# Side-chain substitutions in a minibinder against a DUF3006 protein

The target is a DUF3006 domain-containing protein from Bacillota.

Target sequence: MMESAVIDRIVDGRIAVLLVGEKQEQFLFPLEDLPKGAKEGSWLLVRIEEKKLLAAKLDEAKLAEAKKRIEAKLDRLRRRGRD

Starting binder sequence: GVEVDLSQITFPDFDPSAGVGVSVYEEGGERLVQVVIFYPNYSFLTLAEGVVRDGRAVILDADLVPREQLSPEERELLREFYESPPDEPIRIIQ

A model of the two together, with the target as the first chain:
Amino acid sequence: MMESAVIDRIVDGRIAVLLVGEKQEQFLFPLEDLPKGAKEGSWLLVRIEEKKLLAAKLDEAKLAEAKKRIEAKLDRLRRRGRD
Amino acid sequence: GVEVDLSQITFPDFDPSAGVGVSVYEEGGERLVQVVIFYPNYSFLTLAEGVVRDGRAVILDADLVPREQLSPEERELLREFYESPPDEPIRIIQ
């Protein structure tokens, strides 16, 4: 019913570019149609039919998980001392 | 050397002008690989990690990193990573 999505970028503070589903298909929606607090890097659960956004909510657990993975990867880069 | 096949990292609109940095290192008897991909037209970059098997990188995990969430120190860390030559020959396949 709902698909996983991430906000790739927000153009002019008005249009959110979403990467949706396993294929990371690009969709554009007005930022005002997204849940309050949505920003670049936000994970969402969305329902899209015929290119229309029917539902969207923040996936805060997935955002927290992604942040942990990213921080771990950055820490590994720091620890390796690559010039 | 190590062969890195970027098709293992599934993102739409992969930009052929993207900058790719690769590091290979050893930990606990394993050869590990880190990959950073910079996209000139996107507000994020890719951080990926994996293992080396039979001279090839097997990517196990990749994350989108929004540039705005990086501290100045983190941006410099990634720039230095990209600009540093790898310790061994790397072949990028797209």

All structures and binding outcomes described here are predictions from a computer model, not measurements.

## 1. E74D/L78E

The first candidate carries E74D/L78E in the binder's helix. Binder E74 forms a salt bridge with target R78 and lies near the like-charged target E71, and both it and binder L78 rest against target L74.

The pair is predicted to be deleterious, and the starting design remains the parent sequence. The model finds no reliable binding arrangement. A shorter acid may reach R78 poorly, or a charge may suit the target leucine badly, but the effects cannot be separated.

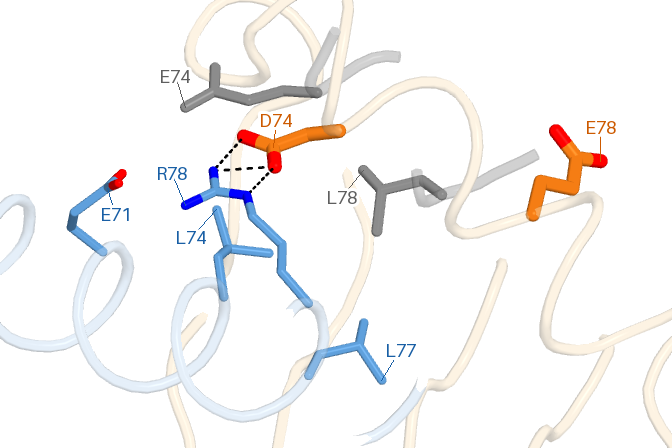
Binder substitutions E74D/L78E near target E71, L74, L77 and R78, with old side chains gray, new ones orange and target residues blue. Each close-up shows one of several predicted models, with close polar atoms joined by dashes; some don't hold up in repeat predictions, and the text doesn't count them.

## 2. E68N

Binder E68, in a loop, lies against target E40, placing two negative charges close together.

E68N is computed to be favorable and enters the parent sequence. N68 makes a hydrogen bond with target E40, so the gain plausibly comes from replacing repulsion with a neutral donor. Elsewhere, binder D61 gains a salt bridge to target R69, while binder E27 loses one to target R80.

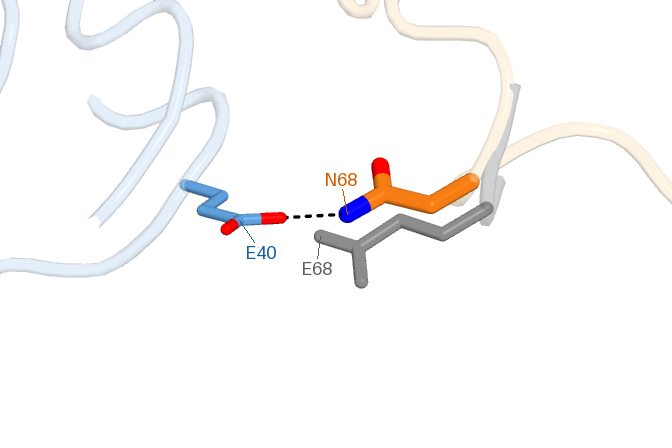
Binder substitution E68N beside target E40.

## 3. D61E

Binder D61, on a strand, forms salt bridges with R69 and K73 of the target helix. D61E lengthens it by one methylene group.

The substitution is predicted to be neutral and is not kept. E61 touches both residues but bridges only to K73. Retaining the negative charge may matter more than its exact reach.

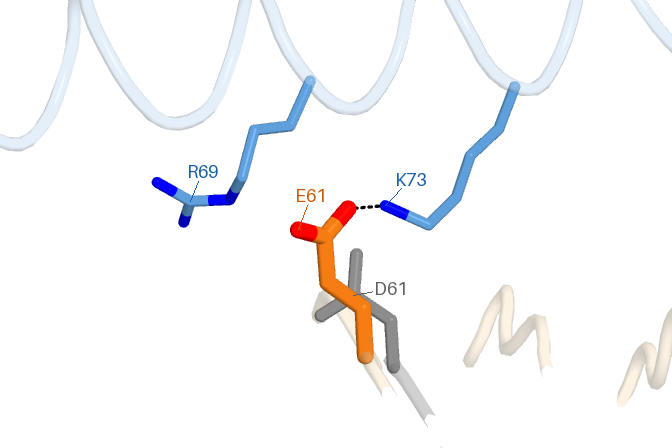
Binder substitution D61E with target R69 and K73.

## 4. L64T/L70K

Binder L64, on the same strand, contacts target Q24, while the binder's loop residue L70 only grazes target L74.

The calculation strongly disfavors L64T/L70K, and the parent sequence stands. The complex cannot be placed with confidence. Both substitutions replace leucine with a more polar residue, which could weaken packing at the interface or within the binder, and either might be responsible.

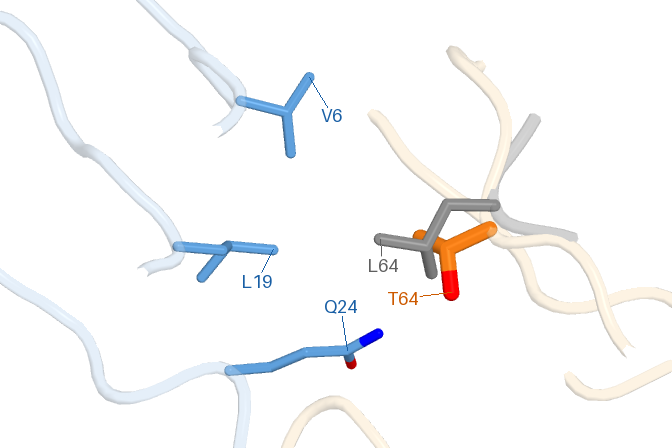
Binder substitution L64T, laid onto the earlier design's pose, with target V6, L19 and Q24.

## 5. D61Y/L77F

This candidate introduces two aromatic rings. They replace binder D61, the partner of target R69 and K73, and the binder's helical L77, which nestles against target L77 and R78.

It is predicted to bind much worse and is discarded. No dependable docking geometry emerges. Tyrosine cannot form the salt bridges, and phenylalanine may crowd the target helix, though neither effect is isolated.

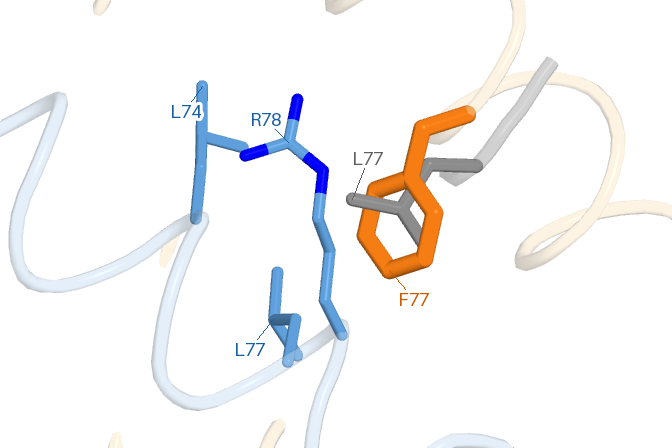
Binder substitution L77F with target L74, L77 and R78.

## 6. P12V/S23D

The binder's loop residue P12 brushes target Q24, and its strand residue S23 makes a hydrogen bond with target R80.

P12V/S23D is computed to be neutral, leaving the parent sequence unchanged. V12 has no persistent target contact, and D23 only skims R80. An acid placed near an arginine does not necessarily form a salt bridge, since the geometry must also suit.

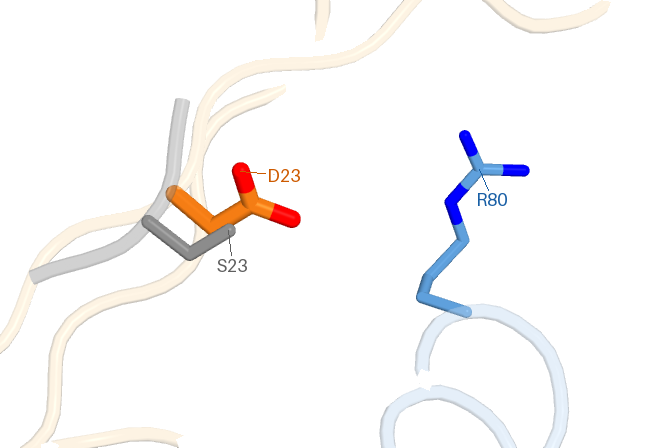
Binder substitution S23D near target R80.

## 7. L47I

Binder L47 projects from a strand toward K73, L74 and L77 of the target helix. L47I moves its branch point closer to the backbone.

Predicted binding is essentially unchanged, and leucine stays. I47 touches the same residues, suggesting that this nonpolar surface accepts either shape.

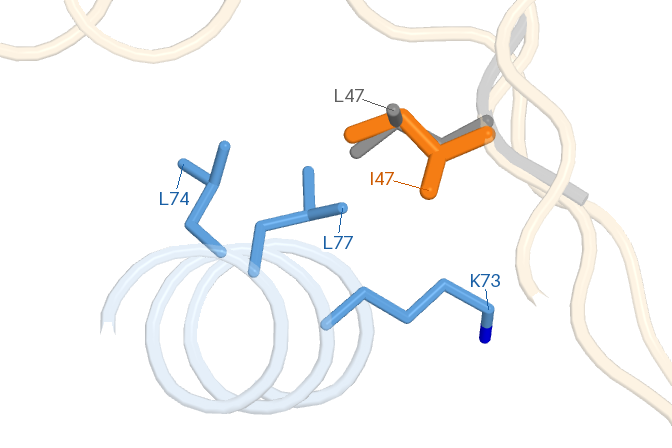
Binder substitution L47I against target K73, L74 and L77.

## 8. E49D

Binder E49, further along that strand, lies against target K73 and R76 and forms a salt bridge with R76.

The calculation treats E49D as neutral, and it is not adopted. D49 still touches K73 and bridges to R76, although binder D61 loses its bridge to target R69. The shorter acid apparently reaches far enough.

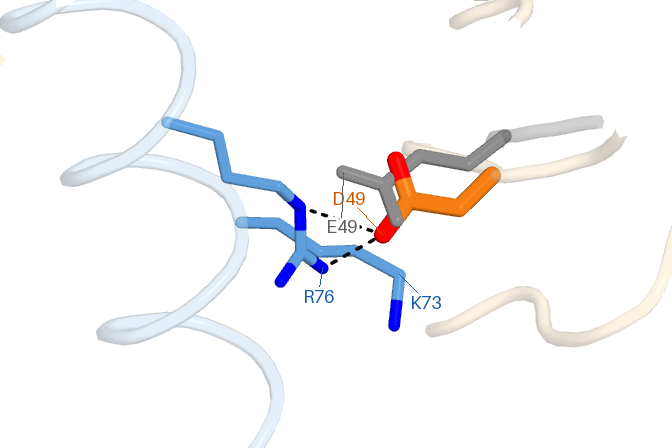
Binder substitution E49D with target K73 and R76.

## 9. V65I

The binder's strand residue V65 makes a hydrophobic contact with target I70. V65I adds one carbon.

This candidate is predicted to bind worse, so valine is retained. I65 still meets I70. Binder Q69 gains a hydrogen bond to the backbone of target G41, but binder S43 loses a backbone hydrogen bond to target D8. The extra bulk may nudge the binder out of its preferred fit.

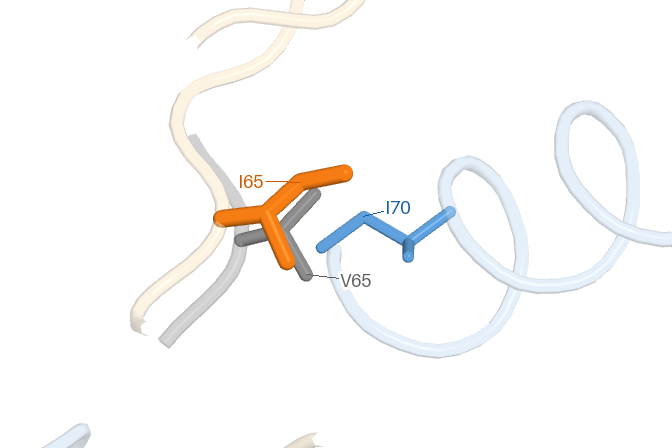
Binder substitution V65I against target I70.

## 10. P12G

P12G replaces the binder's rigid loop proline, in marginal contact with target Q24, with flexible glycine.

The predicted effect is neutral, and proline remains. G12 makes only a glancing contact with target K23. Together with the valine candidate, this suggests that the side chain here contributes little.

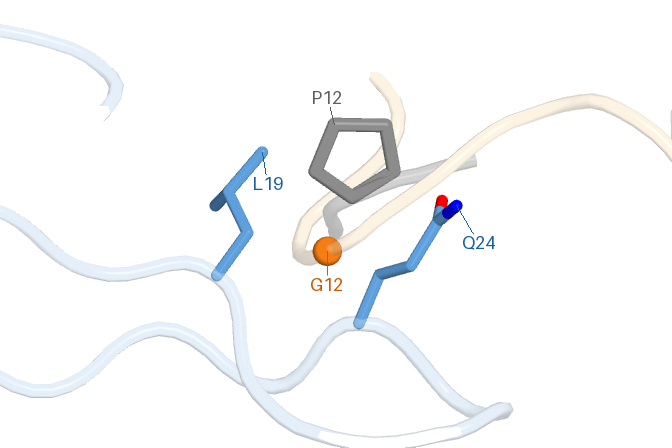
Binder substitution P12G near target L19 and Q24.

## 11. D63W

Binder D63, on a strand, forms salt bridges with target R69 and K73. D63W exchanges its charge for a large ring system.

The substitution is computed to be neutral and is not carried forward. The binder shifts, and W63 lies across target A66, R69, I70 and K73. Binder E49 gains a bridge to target K73, while the contacts around target D8 rearrange. Broader packing may compensate for the lost charge pairs.

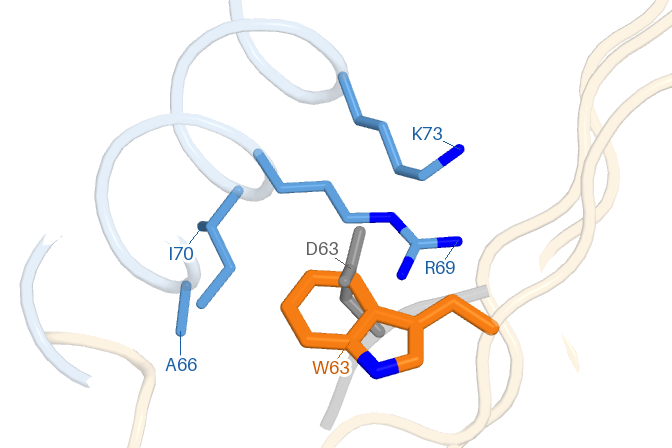
Binder substitution D63W with target A66, R69, I70 and K73.

## 12. D63Y

D63Y places a smaller aromatic side chain at the same binder position, again removing the acid that pairs with target R69 and K73.

It is predicted to be strongly deleterious and is rejected. The model gives no trustworthy complex, so contacts cannot explain the difference from tryptophan. Perhaps tyrosine gives up the salt bridges without covering enough surface to compensate.

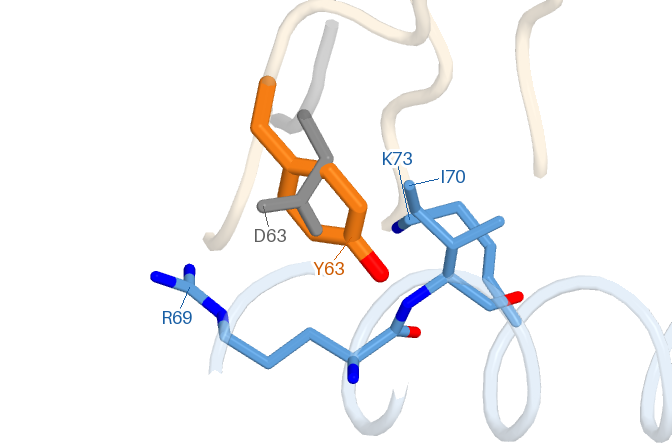
Binder substitution D63Y with target R69, I70 and K73.

## 13. L64G

L64G removes the binder side chain that rests against Q24 on a target strand.

The candidate is computed to be highly unfavorable and is dropped, with its placement on the target left uncertain. Glycine loses nonpolar packing and may also destabilize the binder's strand. A need for leucine's bulk would fit the earlier L64T/L70K result as well.

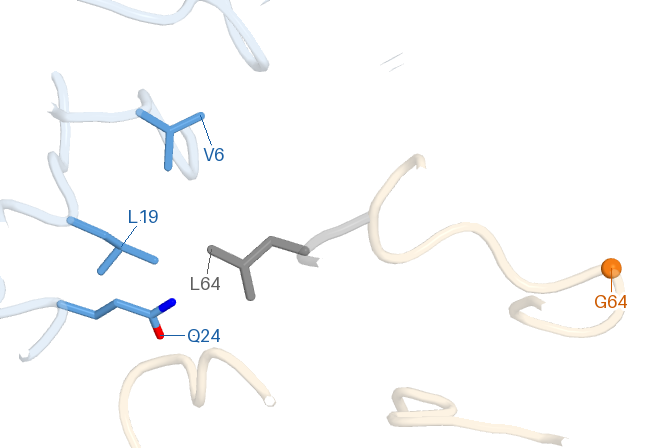
Binder substitution L64G, laid onto the earlier design's pose, with target V6, L19 and Q24.

## 14. F11M

Binder F11, in a loop, has only fleeting contact with target K23 and Q24.

F11M is predicted to be beneficial and joins E68N in the parent sequence. M11 touches the same residues just as lightly. Elsewhere, the backbone of binder A62 gains a hydrogen bond to target R69, and binder F44 loses contact with target L19. The local contacts do not explain the gain, which may be indirect.

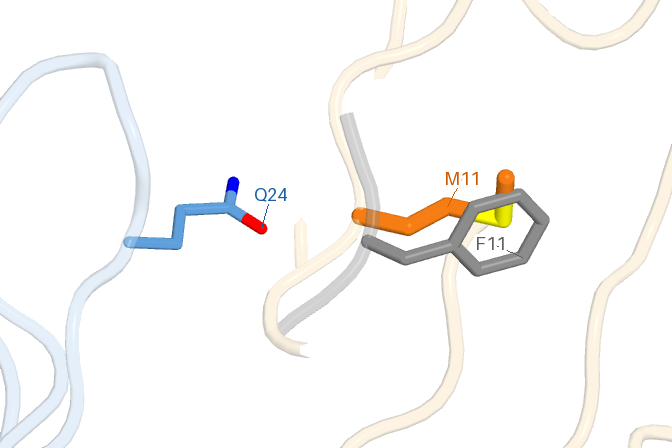
Binder substitution F11M near target Q24.

## 15. Q34F/Y42L

The binder's strand residue Q34 touches target L77. Its loop residue Y42 lies against target D8 and L19 and makes a hydrogen bond with target Q26.

Q34F/Y42L is strongly favored by the calculation, and both substitutions enter the parent sequence. F34 spreads across target R76, L77 and R80, while L42 retains only the D8 contact. Binder L64 now reaches target L19, and binder E49 adds a salt bridge to target K73.

A phenyl ring suits a leucine flanked by long arginine side chains, and the smaller L42 may let the partners settle together. Neither substitution is tested alone, so the credit belongs to the pair.

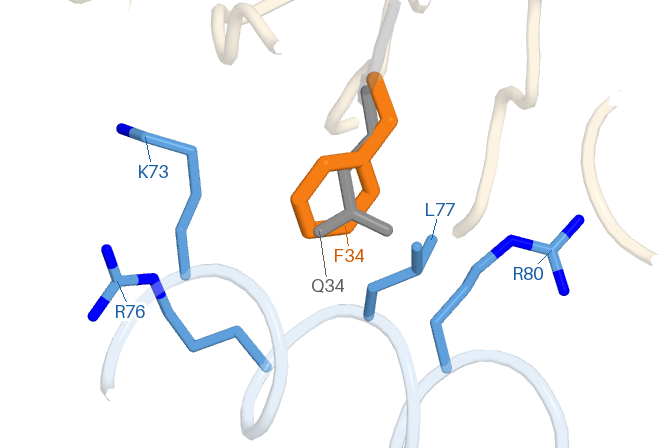
Binder substitution Q34F with target K73, R76, L77 and R80.

## 16. F44Y

Binder F44 sits on a strand against target V6 and D8, with a backbone hydrogen bond to D8. F44Y adds a hydroxyl group to its ring.

The substitution is predicted to be deleterious, and phenylalanine is kept. Y44 preserves these contacts, so they offer no explanation. One possibility is that the hydroxyl becomes partly buried without a hydrogen-bonding partner.

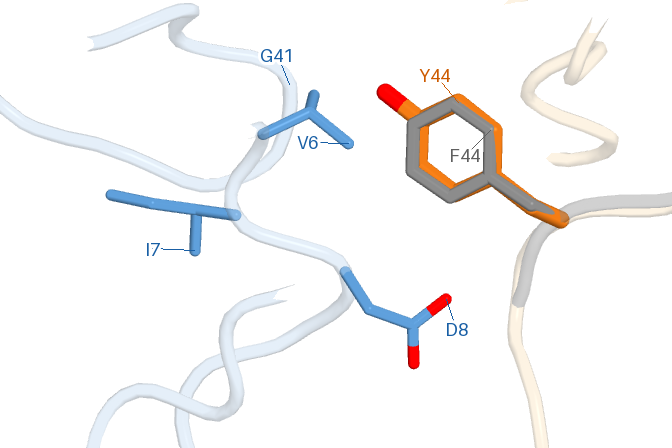
Binder substitution F44Y with target V6, I7, D8 and G41.

## 17. S43D/D61Y

The binder's loop residue S43 is hydrogen bonded to target D8, including to its backbone. Binder D61 bridges to target R69 and K73.

S43D/D61Y is predicted to bind far worse and is set aside. No convincing complex is obtained. D43 could repel target D8, while Y61 forfeits the salt bridges. Both candidates containing D61Y fare badly, but each carries a second substitution, so its own cost remains uncertain.

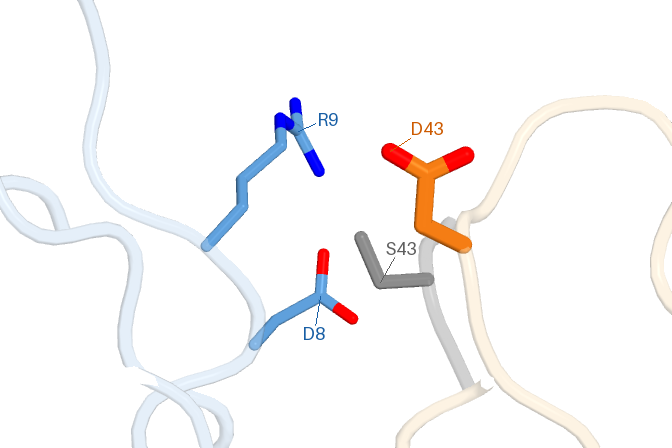
Binder substitution S43D near target D8 and R9.

## What the target wants from a binder

The best design carries F11M/Q34F/Y42L/E68N. It has a confidently modelled interface and is predicted to bind far better than the starting design.

Final binder sequence: GVEVDLSQITMPDFDPSAGVGVSVYEEGGERLVFVVIFYPNLSFLTLAEGVVRDGRAVILDADLVPRNQLSPEERELLREFYESPPDEPIRIIQ

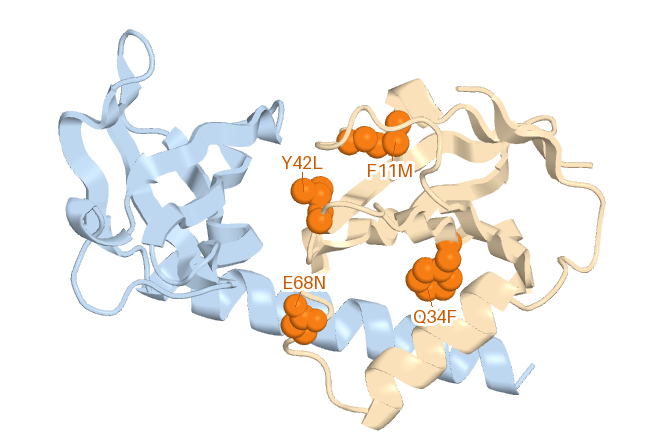
The final complex, with the target pale blue, the binder pale orange and side chains that differ from the start as orange spheres.

Along the target helix, the predictions favor acids facing the basic residues. Binder E49, D61 and D63 pair with target R69, K73 and R76, and binder E73 pairs with target R78. Either acid length serves at binder positions 49 and 61. Nonpolar side chains cover the rest: binder F34, L77 and F81 meet target L77, binder L77 and L78 meet target L74, and binder V65 meets target I70, where valine is preferred to isoleucine.

At the target's strands, the predictions favor binder S43 and F44 hydrogen bonded to target D8, with L42 alongside, and binder L64 against target L19 and Q24. They also prefer neutral asparagine to glutamate at binder position 68, near target E40, and methionine to phenylalanine at position 11. Binder positions 12 and 47 tolerate the substitutions tried.

The calculations argue against tyrosine at binder positions 44 and 63 and glycine at 64. On the weaker evidence of paired substitutions, they also discourage tyrosine at 61, an acid at 43, phenylalanine at 77, and polar replacements for the leucines at 64, 70 and 78.